# Antibody Fv substitutions against a bacterial DUF86 domain-containing protein

Target: MNQKDKTILIKIMDYCLEIKDTHNFFKQNKELFTNEKNGFIYRNSITMPILQIGELSKMLSIEFLNEYTKIPWKMIMRMRDIVAHHYGSLDYEIVWNTSVSDIPELYQGIEEILKE

Starting Fv, with heavy (HC) and light (LC) chains each numbered sequentially: VH: DVQLQESGPSLVKPSQTLSLTCSVTGDSVSSNRRSWIRKFPGNRLEYMGYVYYDGDTYYNPSLKSRISITRDTSKNQYYLDLNSVTTEDTATYYCANGGFDYWGQGTLVTVSA VL: DIVLTQSPATLSVTPGNSVSLSCRASQSVGRRLHWYQQKSHESPRLLIKYVSELESGIPSRFSGSGSGTDFTLSINSVETEDFGMYFCQQKDFYSVTFGGGTKLEIK

Modelled complex:
Amino acid sequence: MNQKDKTILIKIMDYCLEIKDTHNFFKQNKELFTNEKNGFIYRNSITMPILQIGELSKMLSIEFLNEYTKIPWKMIMRMRDIVAHHYGSLDYEIVWNTSVSDIPELYQGIEEILKE
Amino acid sequence: DVQLQESGPSLVKPSQTLSLTCSVTGDSVSSNRRSWIRKFPGNRLEYMGYVYYDGDTYYNPSLKSRISITRDTSKNQYYLDLNSVTTEDTATYYCANGGFDYWGQGTLVTVSA
Amino acid sequence: DIVLTQSPATLSVTPGNSVSLSCRASQSVGRRLHWYQQKSHESPRLLIKYVSELESGIPSRFSGSGSGTDFTLSINSVETEDFGMYFCQQKDFYSVTFGGGTKLEIK
Repeated sequence: MNQKDKTILIKIMDYCLEIKDTHNFFKQNKELFTNEKNGFIYRNSITMPILQIGELSKMLSIEFLNEYTKIPWKMIMRMRDIVAHHYGSLDYEIVWNTSVSDIPELYQGIEEILKE
Repeated sequence: DVQLQESGPSLVKPSQTLSLTCSVTGDSVSSNRRSWIRKFPGNRLEYMGYVYYDGDTYYNPSLKSRISITRDTSKNQYYLDLNSVTTEDTATYYCANGGFDYWGQGTLVTVSA
Repeated sequence: DIVLTQSPATLSVTPGNSVSLSCRASQSVGRRLHWYQQKSHESPRLLIKYVSELESGIPSRFSGSGSGTDFTLSINSVETEDFGMYFCQQKDFYSVTFGGGTKLEIK
């Protein structure tokens, strides 16, 4: 794993922690998150880090991506597509579930990689 | 308010295909990974696999070519097909979300001649 | 090929006492270890994720600890509603493994 890949992984972890902190701040209130009128601060604070994680993942070397296959990097890269089509309640549900389920798992997976 | 409900036959003969349906309410079937888990007599739990949006799937290697998990977004359902069953496939089958935060109530399937 | 071994297989306790349930992994799972409760005729219920993060709505008498290969679920002052099966689980994005379970029963 080269130094550029390591730097990218650390940045991804930082965004994962930002998402966790945002959920803590809003007490993981899904009703607020999905509220059409009042939820945009919560949603934007989750979706921007998700977009950055997807974009950063595209910068990882081919050698890294072929070696570390326990993380579904193609799915992680597609996270920006979820944000790029951010309309309607379905998109909010995918973003919500990504942020509460996939993001903690991604954090743990990267932490294990960096400990090797 | 997400709810998952299994349905299908309670009795299947050996060598046949076990086919189960999970009906999802409260969100779209595509909004989460949708998993199948089974519990054998004696309380052993086995993860079977998932389907996600874009048709992304994972299957437990122990089930390999016998298992298929599919979805139908228009019915808000996803499905388990397990081919060539034996009496050792007798279990309670659960559907669940990818985070295992919501489970169906389970359905007992007996494989017997 | 990760095996989770839970002990004891059965644990008898008088309500009000505290208990600890063990889960041991055949190889390190880091902090990717989760705990579930299953009462008779019910589906499993998530209690704790990532070793020690209590799921929303779970009483604070439940706690988890450990890392790597050795993990513990603790129940401080067991209540009658706590009796049932307890499973540990390891998972990554793809594969999932459950322990064999510990039955918590009234003494």

All structures and outcomes here came from computational prediction, and none was measured in an assay.

## Aromatic positions in both chains

In simulations of the complex, the HC Gly98Phe + LC Tyr50His + LC Phe93Ile + LC Tyr94Asn mutant bound far less favorably than the starting design, the current lead. LC Phe93 had lain against target Ile71, Pro72, Asp102, Glu105 and Leu106, LC Tyr94 against target Lys70 and Pro72, and LC Tyr50 had hydrogen-bonded to target Glu105. The mutant could not be placed reliably, and no single substitution could be blamed.

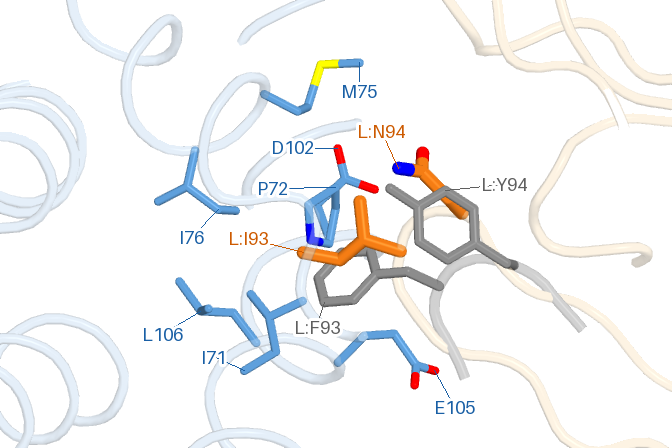
LC Phe93Ile and Tyr94Asn near target Ile71, Pro72 and Leu106, with old side chains gray, new ones orange and target residues blue. Each close-up shows one of several predicted models, with close polar atoms joined by dashes; the text counts only contacts that most of the models share.

With HC Asn32Tyr + HC Arg33Tyr + HC Tyr52Trp + HC Gly99Phe, the predicted hold on the target loosened. HC Tyr32 gained a hydrogen bond to target Ser101, and HC Trp52 still met target Met75. However, the salt bridges from HC Arg33 to target Asp102 and from LC Lys91 to target Glu105 disappeared, a loss the added rings apparently could not offset.

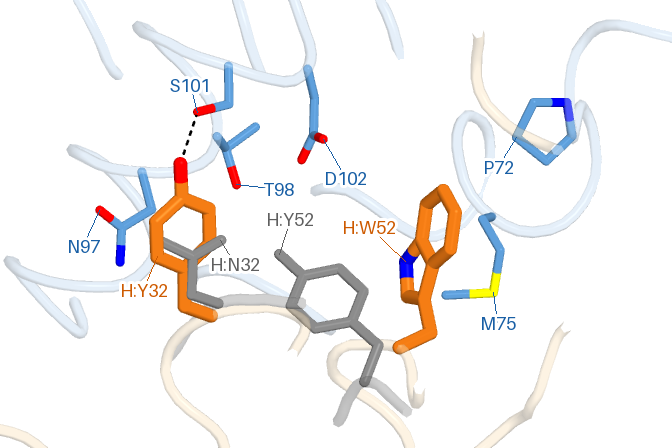
HC Tyr52Trp and Asn32Tyr near target Met75, Asn97 and Ser101.

Introducing LC Phe93Val greatly decreased the predicted affinity. The phenyl ring had spanned the target surface from the Ile71 loop to the Leu106 helix, whereas valine reached only Pro72. Hydrophobicity alone therefore seemed insufficient without the ring's length and flat face.

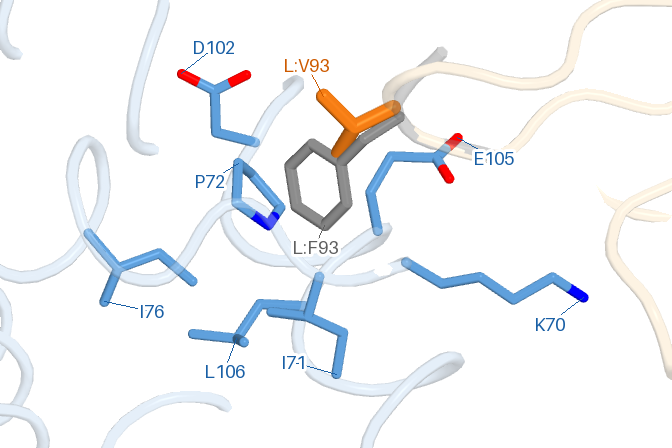
LC Phe93Val near target Ile71, Pro72 and Leu106.

Relative to the current lead, LC Tyr50Phe + LC Glu53Pro + LC Phe93Tyr + LC Tyr94Asn made a poorer predicted binder. LC Phe50 stayed against the target helix but lacked the hydrogen bonds to Glu105, and the salt bridge from LC Glu53 to target Lys20 was gone. LC Tyr93 gained a backbone hydrogen bond to target Glu105 but left Asp102 and Leu106, while LC Asn94 made no lasting contact.

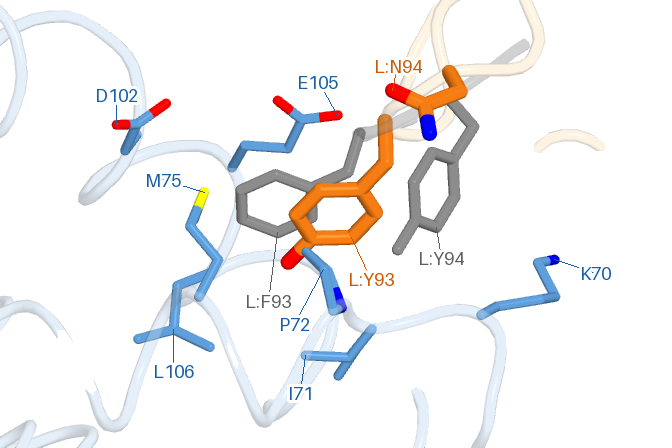
LC Phe93Tyr and Tyr94Asn near target Lys70, Pro72 and Glu105.

## The CDR1 loops and light-chain contacts

Taken together, HC Ser28Asp + HC Ser30Asn + LC Arg31Ser + LC Asp92Gly were predicted to bind the target more tightly, and this mutant became the current lead. All four original residues had only grazed the target. HC Asp28 now rested against target Leu90, and HC Tyr53 gained contact with target Met75. Removing LC Asp92 may have relieved repulsion from target Glu105, although the individual contributions were not separated.

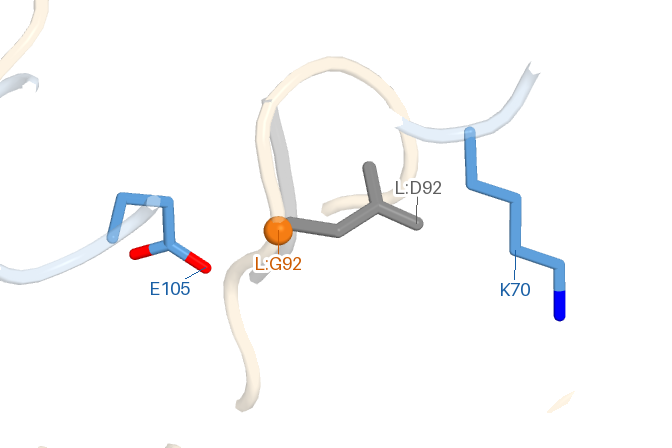
LC Asp92Gly near target Lys70 and Glu105.

When HC Gly99Asn + LC Arg32Ala + LC Tyr50Ile + LC Lys91Gly were present, the modelled hold loosened sharply and the binder shifted on the target. The salt bridges from LC Arg32 to target Glu112 and from LC Lys91 to target Glu105 were lost, as were the hydrogen bonds of LC Tyr50. A new hydrogen bond from HC Asn99 to target Ser101 apparently did little to replace these partners of the acidic helix.

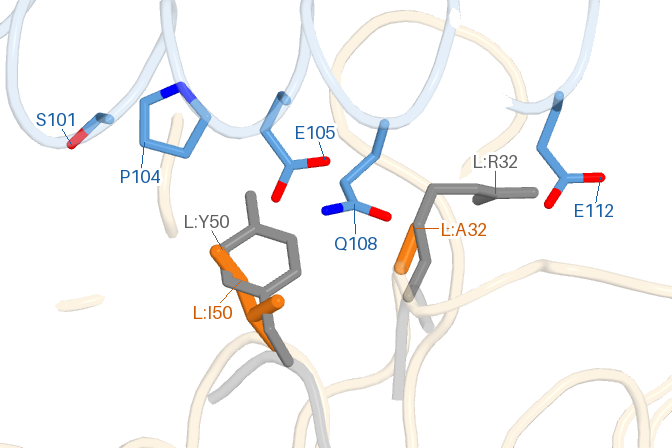
LC Tyr50Ile and Arg32Ala near target Glu105, Gln108 and Glu112.

In simulations, the HC Ser31Ile + LC Arg32Lys + LC Gly92Tyr + LC Phe93His mutant bound far less favorably than the current lead. HC Ser31 had contacted target Glu93 and made a backbone hydrogen bond to target Asn97. Lysine preserved the charge of LC Arg32, while histidine put a smaller, polar ring at LC position 93. No dependable complex emerged to show which change mattered.

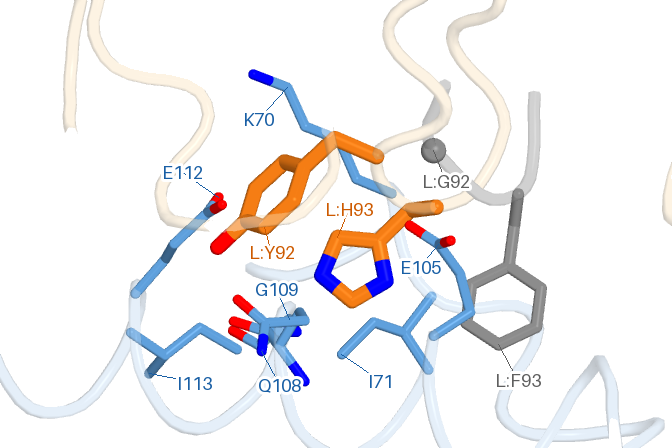
LC Phe93His and Gly92Tyr, laid onto the earlier design's pose, near target Ile71, Glu105 and Gly109.

With LC Gly92Phe, the predicted hold tightened, and the mutant was carried forward as the current lead. Glycine had only brushed target Glu105, but the ring lay against Lys70, Ile71, Glu105 and Gly109, probably filling room left by the absence of a side chain at target Gly109. LC Ser31 and Arg32 also gained hydrogen bonds to target Gln108. HC Arg33 came against target Met75, while HC Tyr52, Tyr53 and Asp56 lost contact with it.

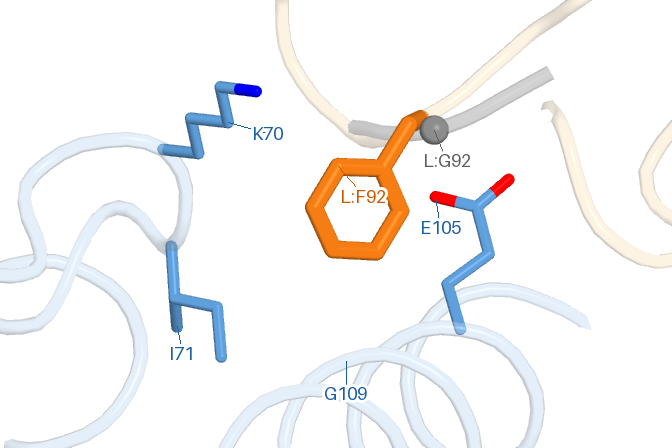
LC Gly92Phe near target Lys70, Ile71, Glu105 and Gly109.

Introducing HC Arg33Thr + HC Tyr52Leu + LC Arg32Tyr + LC Phe92Leu markedly decreased the computed affinity. The salt bridges to target Asp102 and Glu112 went with the arginines, and LC Leu92 retained only target Glu105. New hydrogen bonds from LC Tyr32 to the backbone of target Gln108 and Gly109, and contact between HC Leu52 and target Met75, seemingly fell well short of compensating.

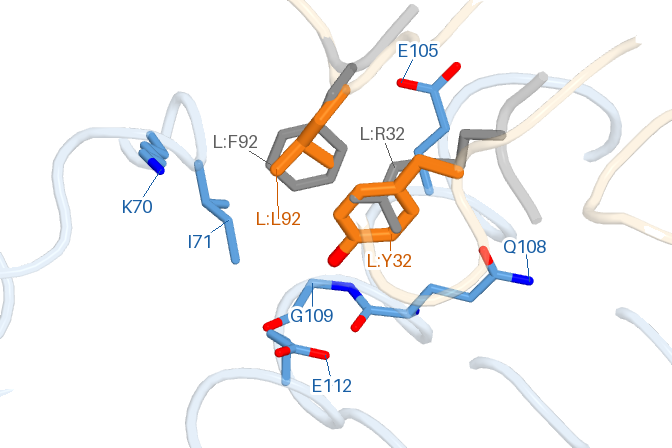
LC Phe92Leu and Arg32Tyr near target Glu105, Gln108, Gly109 and Glu112.

Compared with the current lead, HC Asp28Thr + LC Gln27Met + LC Phe92Pro + LC Tyr94Phe gave a much poorer predicted binder. LC Pro92 hardly reached the surface that the ring had covered, LC Phe94 lost target Met75, and HC Thr28 only skimmed target Leu90. The hydrogen bonds to target Gln108 and the one from the LC Phe93 backbone to target Glu105 also vanished, perhaps because proline constrained the loop.

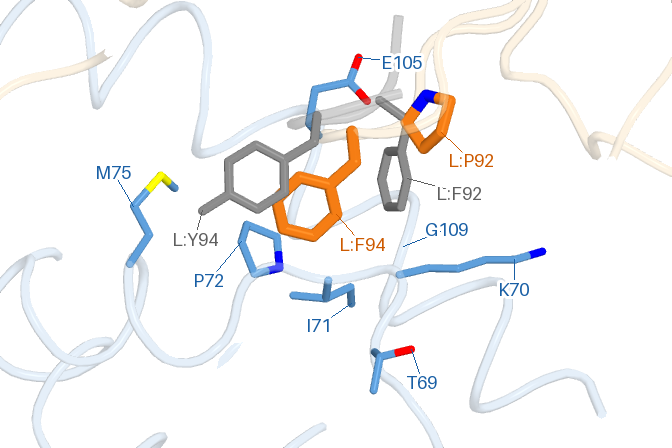
LC Phe92Pro and Tyr94Phe near target Ile71, Pro72, Met75 and Glu105.

Taken alone, LC Phe92Tyr was predicted to bind less tightly than the current lead. Tyrosine kept contact with target Glu105 and Gly109 but lost Lys70 and Ile71. The added hydroxyl may have been too bulky or polar to let the ring settle against the target loop.

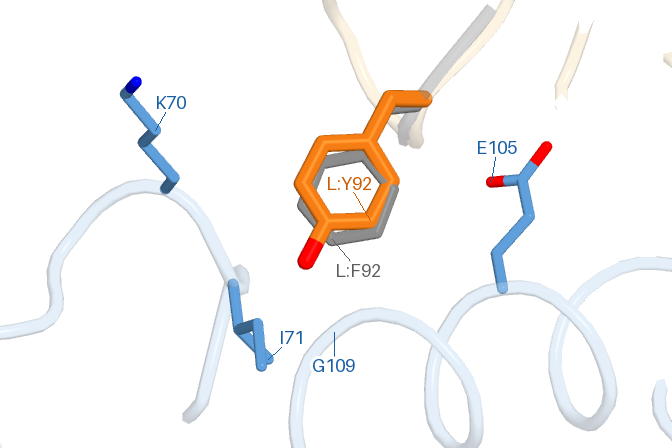
LC Phe92Tyr near target Lys70, Ile71, Glu105 and Gly109.

With HC Tyr52Arg + LC Arg32Gln + LC Phe92Asp + LC Tyr94Arg in place, the computed hold weakened greatly, and no reliable binding mode was found. LC Gln32 lacked the charge that had paired with target Glu112. The other LC changes put an acid back near target Glu105 and a charge where tyrosine had covered target Pro72 and Met75, and any of these could have contributed.

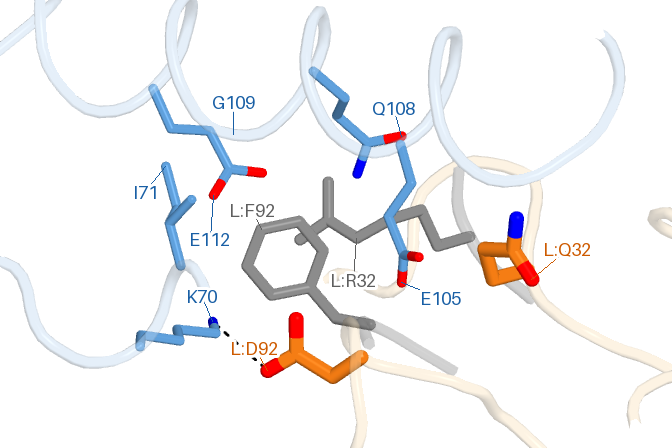
LC Phe92Asp and Arg32Gln near target Glu105, Gln108 and Glu112.

## The heavy-chain loops and LC CDR3

In simulations, the HC Arg33Gln mutant bound far less favorably than the current lead and could not be positioned with confidence. Arginine had both lain along target Met75 and formed a salt bridge with target Asp102. Glutamine is shorter and neutral, so this position probably needed reach and positive charge, consistent with the earlier mutants carrying tyrosine or threonine there.

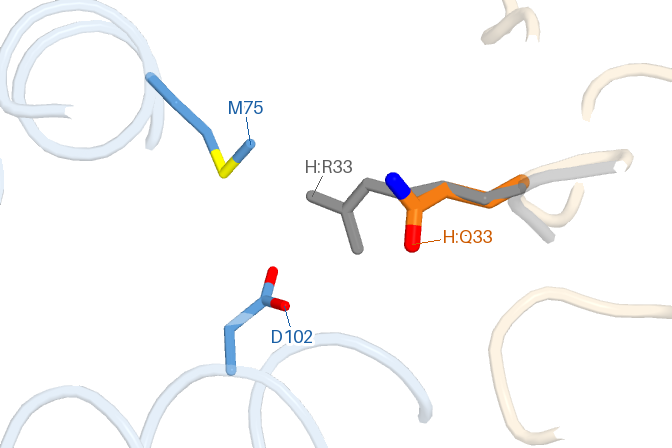
HC Arg33Gln, laid onto the earlier design's pose, near target Met75 and Asp102.

With HC Tyr52Asn + LC Phe92Pro + LC Phe93Val + LC Tyr94Asn, the predicted hold loosened severely, leaving no trustworthy arrangement. HC Tyr52 had been only marginally in contact with target Ile94, but the consecutive LC rings had covered the target's Lys70–Pro72 loop and adjoining helices. Their removal was the likelier cause, given the earlier effect of LC Phe93Val alone.

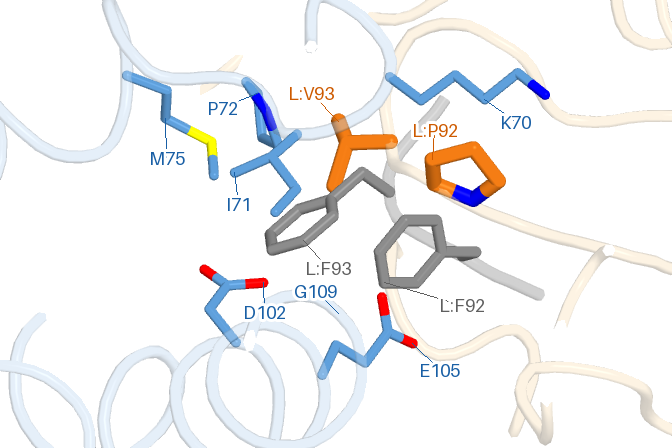
LC Phe93Val and Phe92Pro near target Ile71, Pro72, Met75 and Glu105.

Introducing HC Tyr53Ile strongly decreased the predicted affinity. Both side chains contacted target Ile94, so the local contacts did not explain the result. Elsewhere, the LC hydrogen bonds to target Gln108 and the contact of LC Tyr94 with target Met75 were lost, while HC Asp28 gained a backbone hydrogen bond to target Glu93 but approached its like charge. The tyrosine may have helped orient the whole Fv.

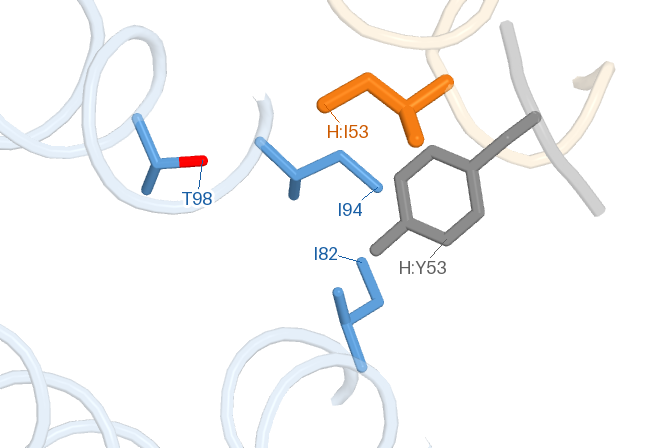
HC Tyr53Ile near target Ile82, Ile94 and Thr98.

Relative to the current lead, HC Asn32Leu made a far poorer predicted binder, with no credible placement on the target. Asparagine had made only glancing contact with target Asn97, too little to account for the effect. Its polar amide may instead have supported the loop that presented HC Arg33.

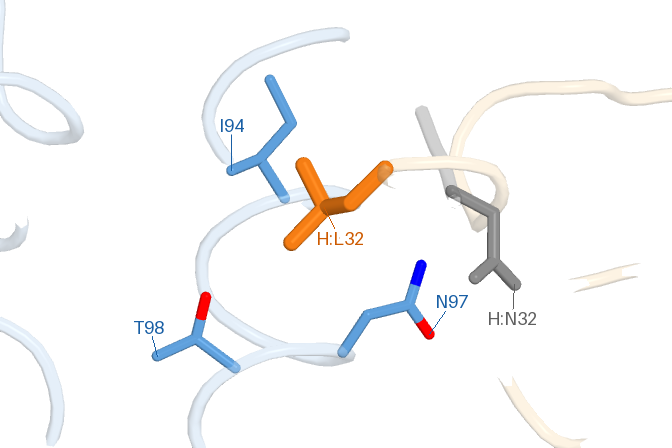
HC Asn32Leu, laid onto the earlier design's pose, near target Ile94, Asn97 and Thr98.

On its own, LC Phe93Arg was expected to bind much less tightly than the current lead, and the modelled complex was unreliable. The ring had sat among target Ile71, Pro72, Met75, Ile76 and Leu106, as well as Asp102 and Glu105. Despite those acids, the site appeared too hydrophobic for a charged side chain.

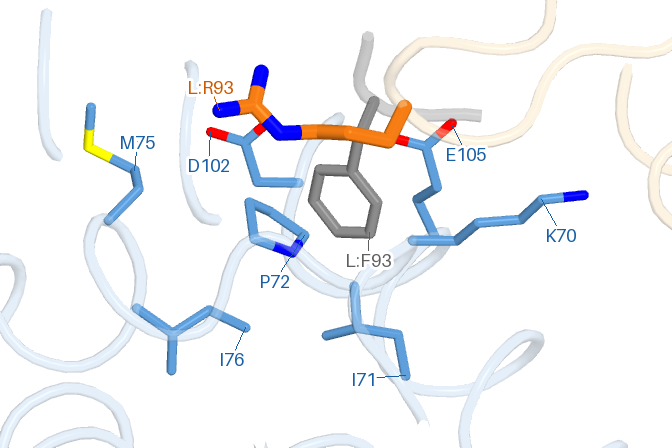
LC Phe93Arg near target Ile71, Met75, Ile76, Asp102 and Glu105.

## The interface as a whole

The best design was the LC Gly92Phe mutant, which differed from the start by HC Ser28Asp + HC Ser30Asn + LC Arg31Ser + LC Asp92Phe. It had a confidently modelled interface and was predicted to bind far better than the starting Fv.

Final sequence: VH: DVQLQESGPSLVKPSQTLSLTCSVTGDDVNSNRRSWIRKFPGNRLEYMGYVYYDGDTYYNPSLKSRISITRDTSKNQYYLDLNSVTTEDTATYYCANGGFDYWGQGTLVTVSA VL: DIVLTQSPATLSVTPGNSVSLSCRASQSVGSRLHWYQQKSHESPRLLIKYVSELESGIPSRFSGSGSGTDFTLSINSVETEDFGMYFCQQKFFYSVTFGGGTKLEIK

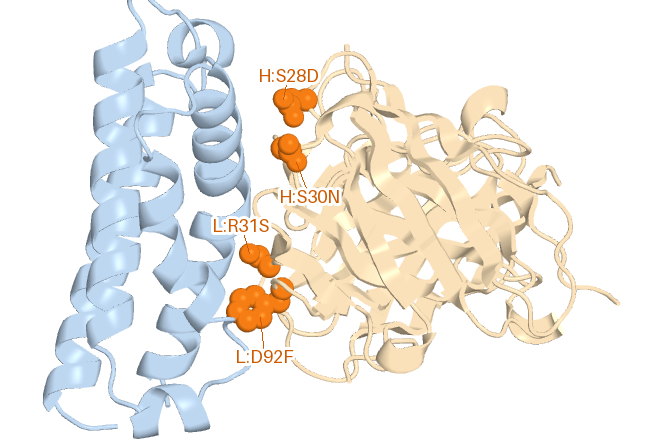
The final complex, with the target pale blue, the binder pale orange and side chains that differ from the start as orange spheres.

The predictions favored an aromatic core in LC CDR3: Phe93 between the target's Ile71 loop and Leu106 helix, Phe92 over target Ile71 and Gly109, and, less directly tested, Tyr94 on target Pro72 and Met75. Around it, they favored long cationic side chains facing the target's acids, with HC Arg33 at Asp102, LC Lys91 at Glu105 and LC Arg32 at Glu112. Only HC Arg33 among these was tested alone. They also favored keeping HC Asn32 and Tyr53, whose importance exceeded their visible contacts.

The predictions disfavored small or charged residues at LC position 93, even an added hydroxyl on LC Phe92, and aliphatic replacements at HC positions 32 and 53. Gains came from positions that had scarcely engaged the target, with the aromatic core and its flanking salt bridges kept in place.